A phenylalanine at the end of a helix, flanked by acidic residues and close to an exposed strand, marks the binding site on this OmpR/PhoB-type domain-containing protein from an unclassified Pseudomonas. The binder is a 93-residue miniprotein. All structures and outcomes here are computed predictions, plausible but untested by experiment.

Target sequence: MKLTAIESLLVKALTLSSARICSKQEIILGIGKDPQTYSGLEMSLSRLQNKFRNVFDERLFRSVRNRGYCLVQDVKISHQHN

Starting binder: SSAAEAAEAALASILGAEAAERGEPPEVPGEVVEFPITARRLRRILRRLLREEPRSRIARRALRRLERFERRFRRRGVRPEEYPLPVYISLAQ

This is the structural model for those sequences.
Amino acid sequence: MKLTAIESLLVKALTLSSARICSKQEIILGIGKDPQTYSGLEMSLSRLQNKFRNVFDERLFRSVRNRGYCLVQDVKISHQHN
Amino acid sequence: SSAAEAAEAALASILGAEAAERGEPPEVPGEVVEFPITARRLRRILRRLLREEPRSRIARRALRRLERFERRFRRRGVRPEEYPLPVYISLAQ
Repeated sequence: MKLTAIESLLVKALTLSSARICSKQEIILGIGKDPQTYSGLEMSLSRLQNKFRNVFDERLFRSVRNRGYCLVQDVKISHQHN
Repeated sequence: SSAAEAAEAALASILGAEAAERGEPPEVPGEVVEFPITARRLRRILRRLLREEPRSRIARRALRRLERFERRFRRRGVRPEEYPLPVYISLAQ
């Protein structure tokens, strides 16, 4: 399964956050955008979630009312070792 | 298609688990996101795919390898249905 550039940045932001629950502002900052001007976070998160569900029949993350989003899979980032 | 992607992901997961079993690094392209999935969940996905596409070569191959993997774990006294397998998602550059 392959992610787009923005989807990859979203996954990285959620994974690398020190907080279990990531606010919208934290996610926007984490993907290198300005919280004051960036729109489209919910749409991008929805596309990422749907892509994950279509492949694995599971959620990657869920919204936490009035707090933000958290991963519901034990995710870590890895690099190929050569 | 979505079904083909799921079958390929399942096969890559099992191959990664087999490589780890041999003490070998998995062959993954560049940067990936990794998370665990249970063999029970992976089997459920593969069974669904084969109901939809019974002649899928990738899904059949993945299911055969999963069954082989599970037999090895049973011989070691591990409950294979709950054993975590790696899932790899390729990140864009």

Binder A9, F35, I45, V87 and I89 surround that phenylalanine, target F56. The binder's first strand pairs with target K76 and S78, and its second with the target's N-terminus. Each mutant is made from, and compared with, the best design so far.

The first mutant, A9->L with V87->K, ranks lower than the start. Both binder positions still touch target F56; L9 also reaches target M1 and V55, and K87 forms a salt bridge with target E58. The cost of placing a charge against aromatic rings may outweigh these additions, although the leucine could also be responsible.

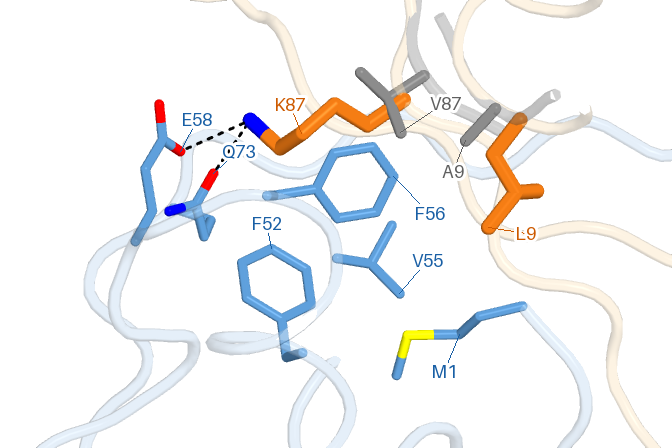
V87->K and A9->L, with old side chains in gray, new ones in orange, and target residues including M1, F56 and E58 in blue. Only one of the repeated predictions is pictured each time, with dashes for its possible hydrogen bonds; only those that persist from model to model count as bonds in the text.

Combining R41->N and I89->F is predicted to diminish binding. In the binder's second helix, the short asparagine loses the salt bridge to target E58. In its second strand, F89 retains target M1, L3 and F56 but loses F52. Either loss could matter.

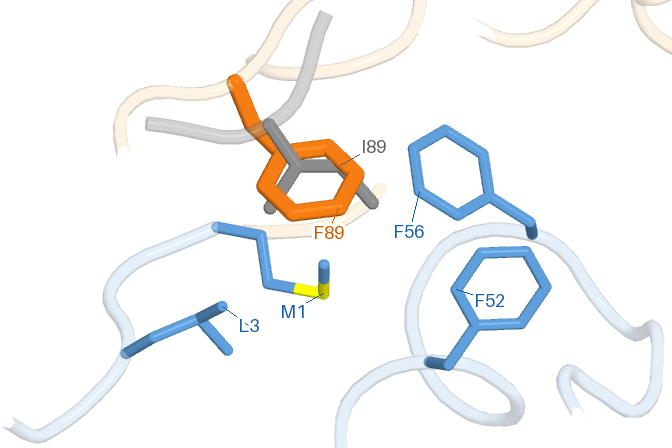
I89->F beside target M1, L3, F52 and F56.

With V28->H and V32->H, the ranking is essentially unchanged. Binder H28 trades packing against target Q80 for a backbone hydrogen bond, while H32 preserves the main-chain pairing with target S78, which needs no particular side chain.

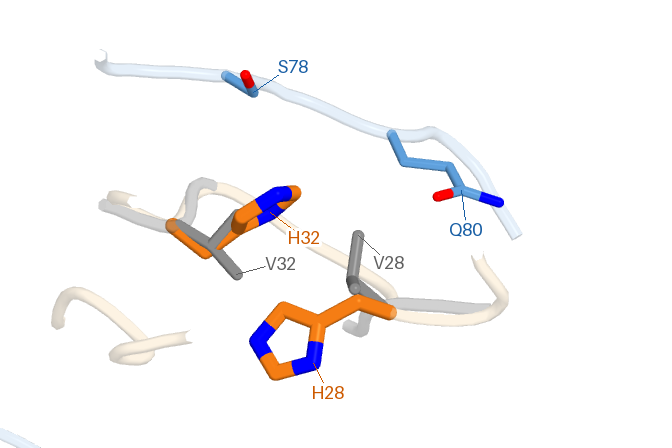
V32->H and V28->H with target S78 and Q80.

When E31->Q accompanies L91->H, predicted affinity decreases sharply. Binder E31 originally forms a salt bridge with target K12, and L91 rests against target S8 and K12. The mutant cannot be placed reliably, so its contacts are unknown; disturbing two partners of the same lysine may be the cause.

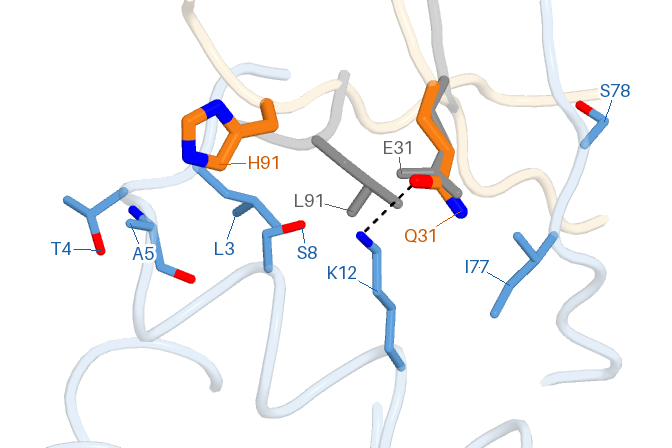
E31->Q and L91->H with target residues including S8, K12 and I77.

The pair E34->D and A92->L is expected to hurt severely, and no dependable binding mode emerges. Beforehand, binder E34 pairs with the backbone of target K76, and A92 sits against target T4 and A5. Aspartate generally suits strands poorly, and leucine may be too large for the alanine's place.

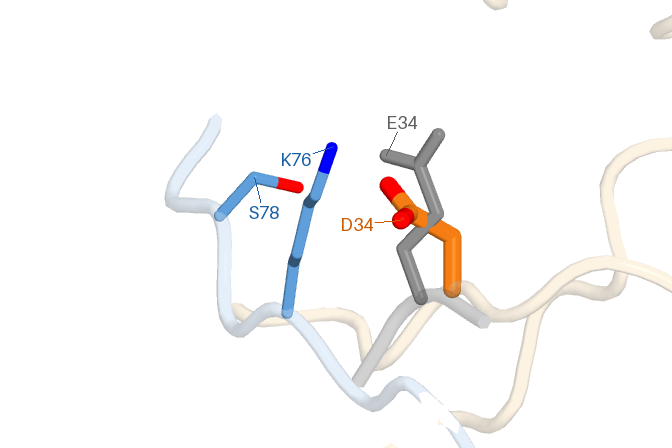
E34->D with target K76 and S78.

A mutant carrying E31->R and L91->I ranks lower. Binder R31 still hydrogen-bonds to target H79, but puts a positive charge beside target K12 where there was a salt bridge. Since I91 keeps the leucine's partners, repulsion is the more evident explanation, though the altered branching may contribute.

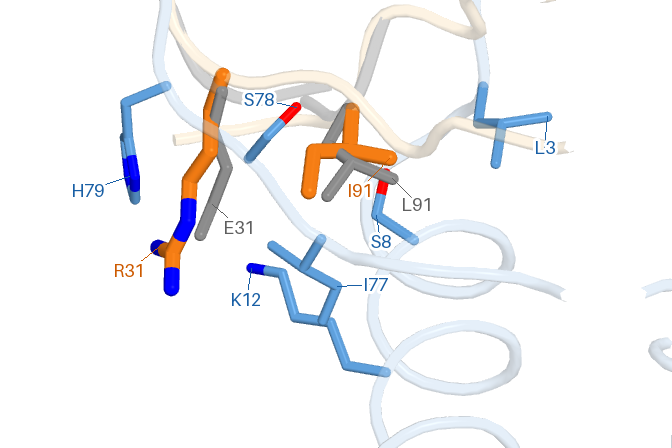
E31->R and L91->I near target S8, K12 and H79.

Introducing V32->S and F35->Y is predicted to boost binding, and both are carried forward. Binder S32 maintains the pairing with target S78, and Y35 lies against the same target residues as before: F52, F56, Q73 and V75. Elsewhere, binder R44 gains a salt bridge to target E58 while several other contacts lapse, leaving no clear explanation for the gain.

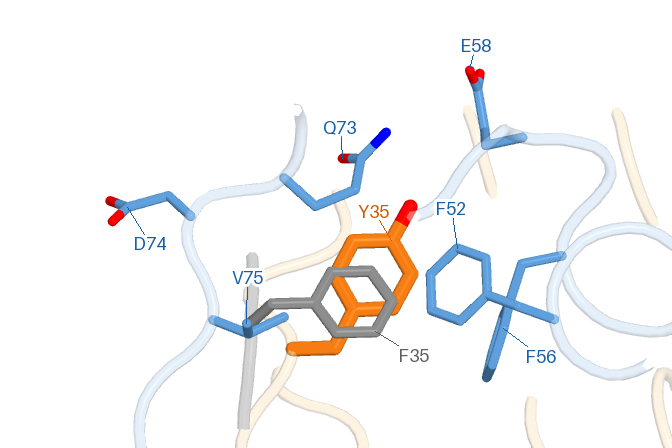
F35->Y among target F52, F56, Q73 and V75.

The modelled interface deteriorates greatly with A9->D and L91->Y. Binder D9 hydrogen-bonds to the backbone of target M1, while Y91 keeps target S8 but exchanges K12 for L3. The ring may fit the leucine's place badly, and a carboxylate near the hydrophobic cluster may be costly to desolvate.

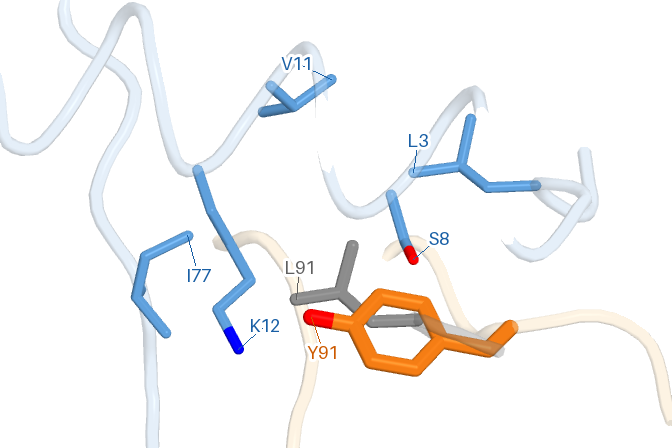
L91->Y near target L3, S8 and K12.

Y35->F together with R47->E leaves predicted affinity about level. Binder F35 touches the same four target residues as the tyrosine, and position 47 has no consistent contact with either charge. The tyrosine hydroxyl therefore seems dispensable, although Y35 stays in the best design so far.

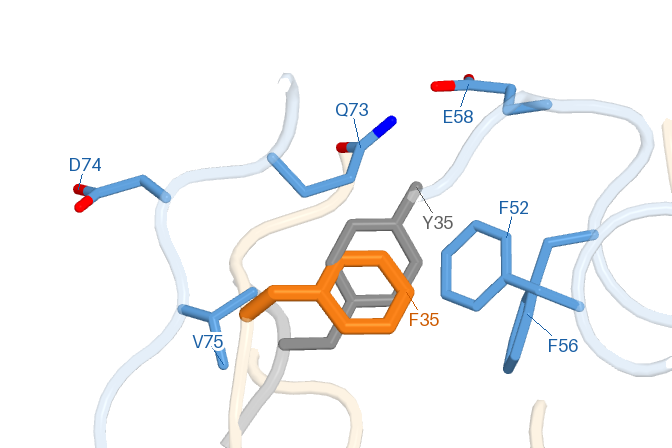
Y35->F among target F52, F56, Q73 and V75.

Pairing Y35->F with S90->L makes little difference to the ranking. The ring again keeps its partners. Binder S90 only grazes target L3, whereas L90 pairs with the backbone of target M1 and L3 and touches K2. Losses elsewhere, including binder I89 against target F56, may offset this.

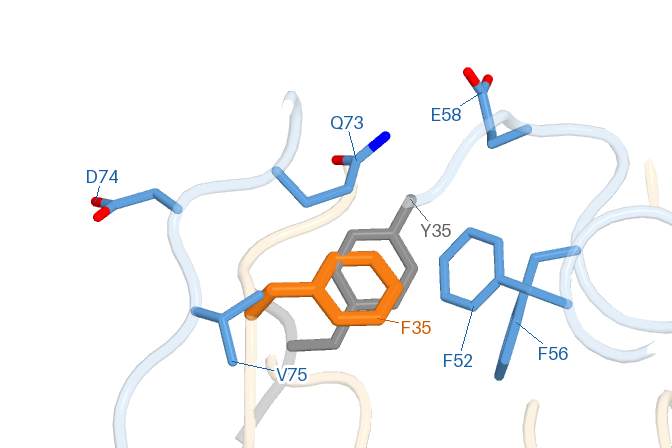
Y35->F with target residues including F52, F56 and V75.

R48->H and L91->E together are expected to hurt. Binder H48 gives up the arginine's salt bridge to target D57, and E91 leaves target S8 and K12 for A5. The glutamate forms no salt bridge with the lysine, so the mutant appears to sacrifice both a charge pair and useful nonpolar packing.

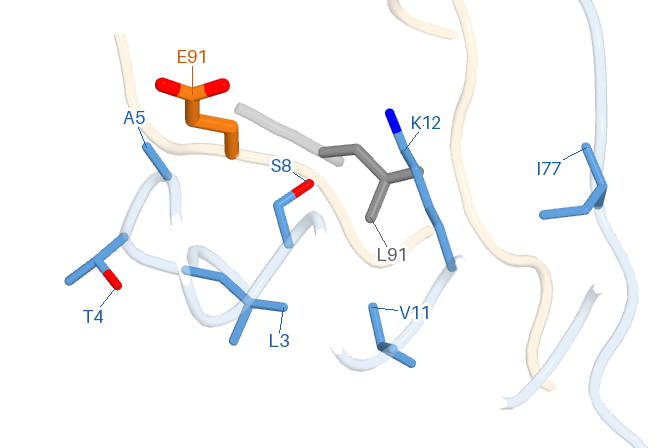
L91->E near target A5, S8 and K12.

Predicted affinity decreases with G30->L and L91->A. Binder position 30 makes only glancing contact before and after. A91 loses target K12 and merely brushes S8, suggesting that a methyl group cannot cover the surface that leucine does.

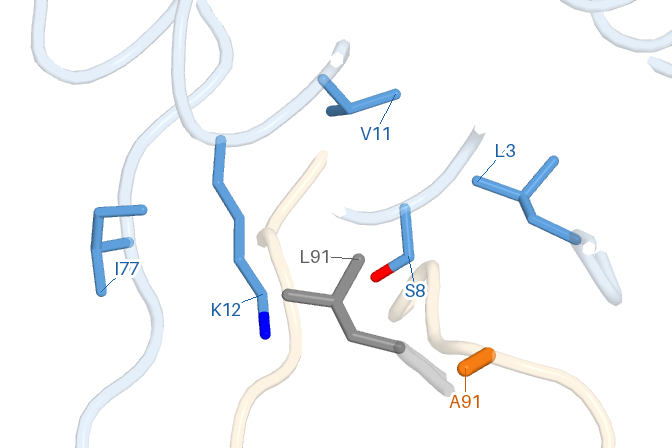
L91->A near target L3, S8 and K12.

The mutant with Y35->F and I89->W ranks far lower. Binder W89 adds target L48 and F52 to the isoleucine's partners, while F35 loses target Q73 and binder R44 loses its salt bridge. Because Y35->F is tolerated in two other mutants, tryptophan is the likelier cause, perhaps by wedging too much bulk into the hydrophobic cluster.

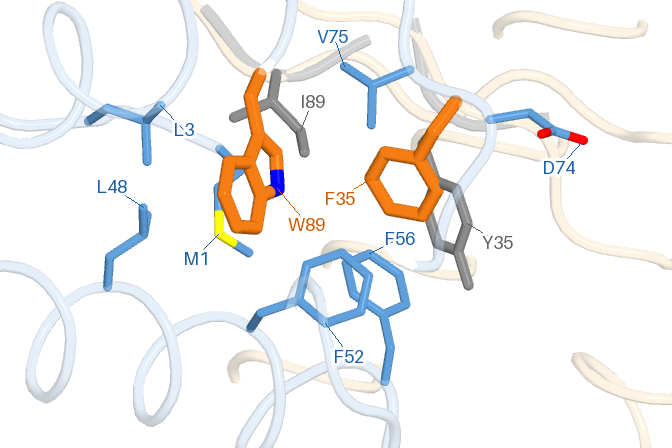
I89->W and Y35->F with target residues including L3, L48, F52 and F56.

S32->K with L91->V is predicted to diminish binding. Binder K32 preserves the backbone pairing with target S78, but the shorter V91 touches target S8 without reaching K12. Every replacement of L91 has accompanied a lower rank, which suggests that leucine's length and shape both matter, although none was made alone.

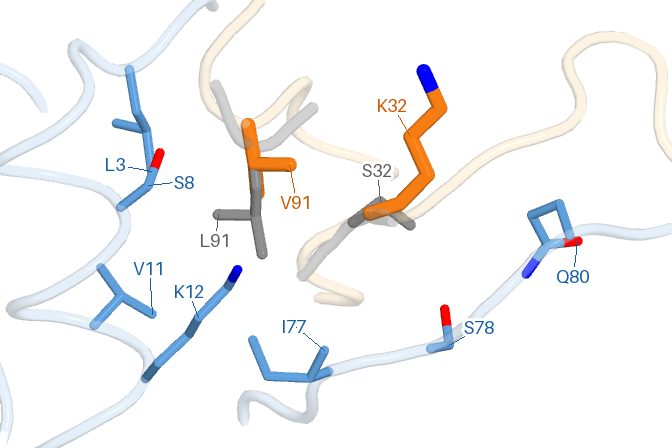
L91->V and S32->K near target S8, K12 and S78.

With Y35->H and R48->M, the modelled interface deteriorates. Binder H35 exchanges the tyrosine's packing for a backbone hydrogen bond to target Q73, and neutral M48 loses target D57. The whole binder shifts, and its E31 no longer forms the salt bridge with target K12. The original ring, the arginine or both probably help hold its orientation.

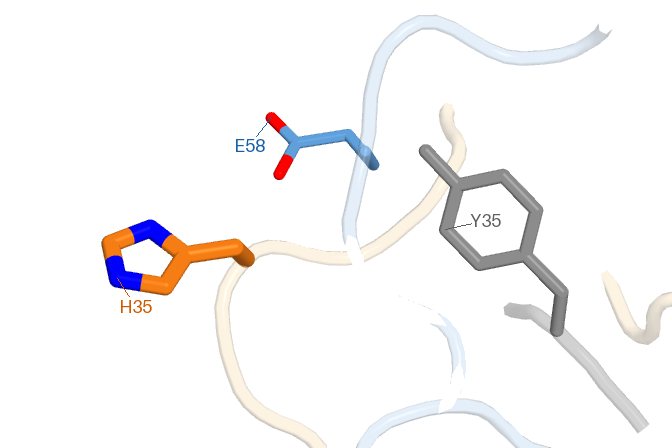
Y35->H near target E58, with the old binder superimposed on the new pose.

V33->L and P36->N are expected to help, and both enter the best design so far. Binder L33 keeps the valine's contacts with target V11 and V75. N36 adds a main-chain hydrogen bond to target D74, plausibly because it has the backbone NH that proline lacks. Binder Y35 and R41 also gain hydrogen bonds to target Q73. Longer strand pairing may explain the result, but the leucine's share cannot be separated.

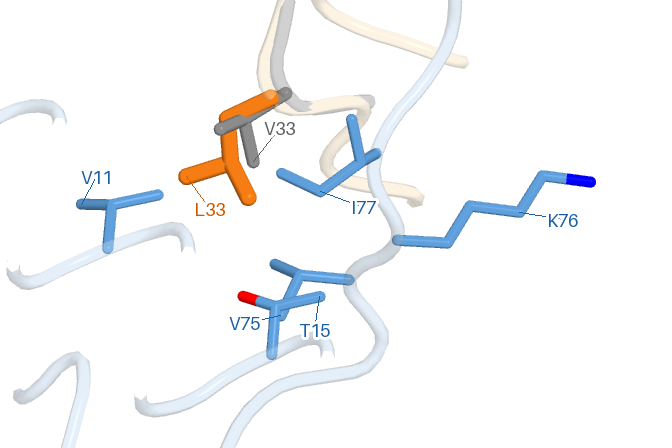
V33->L near target V11, T15, V75 and I77.

The combination of S32->A and I45->V ranks about the same and is not retained. Binder A32 still pairs with target S78, and V45 still reaches target F56, so neither the serine hydroxyl nor the isoleucine's extra carbon appears essential.

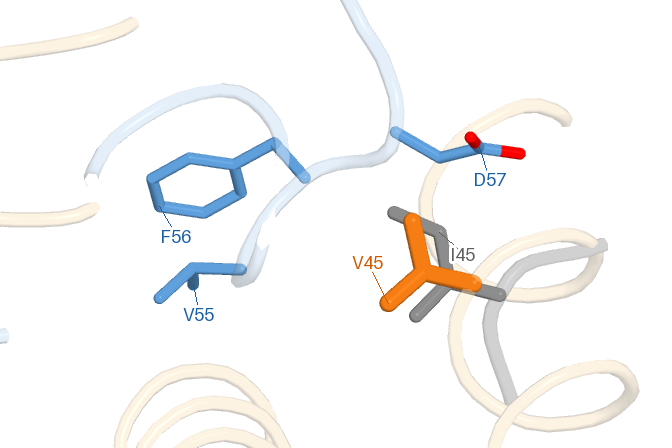
I45->V beside target V55, F56 and D57.

Predicted affinity increases with L49->A and V87->I, and both are kept. Binder I87 touches target F56 as valine did, perhaps more snugly, while position 49 has no persistent target contact in either form. Binder E5 gains contacts with target M1 and V55, and binder R48 loses its salt bridge to target D57. Either mutation could be letting the helices settle differently.

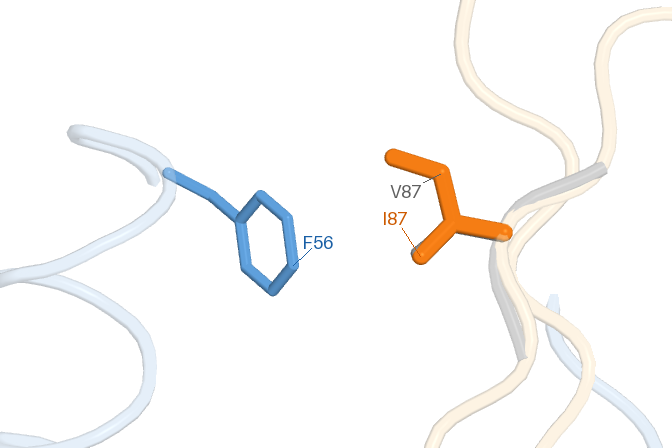
V87->I beside target F56.

This last mutant is the best design overall and ranks far higher than the start. It carries V32->S, V33->L, F35->Y, P36->N, L49->A and V87->I.

Final binder: SSAAEAAEAALASILGAEAAERGEPPEVPGESLEYNITARRLRRILRRALREEPRSRIARRALRRLERFERRFRRRGVRPEEYPLPIYISLAQ

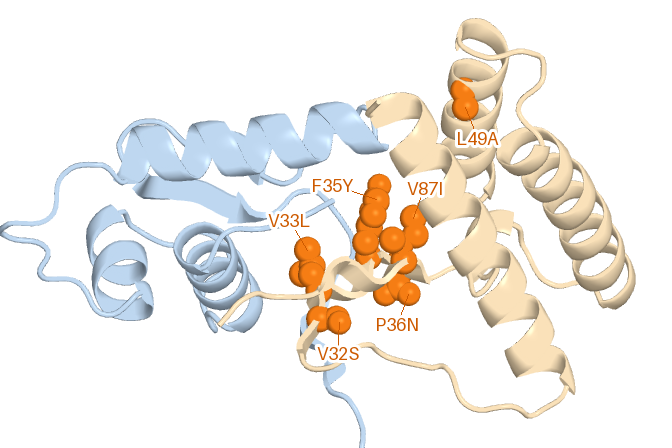
The final complex, with the target in pale blue, the binder in pale orange and side chains that differ from the start as orange spheres.

The predictions favor a binder that encloses target F56 in well-fitted hydrophobic side chains: tyrosine or phenylalanine at 35, isoleucine or valine at 45, and isoleucine at 87 and 89. They also favor backbone pairing with target D74, K76 and S78, with leucine at binder position 33 and a residue such as asparagine in place of proline at 36; position 32 accepts several side chains. Around target K12, the preferred binder residues are glutamate at 31 and leucine at 91, followed by a small alanine at 92, while binder arginines at 41 and 44 complement target E58.

Because the mutations come in pairs, these preferences are inferences. On that basis, the predictions argue against large aromatics at binder position 89, charges at 9 or 87, aspartate at 34, histidine at 35, loss of the acid at 31 and replacement of L91, even when the new side chain makes additional contacts.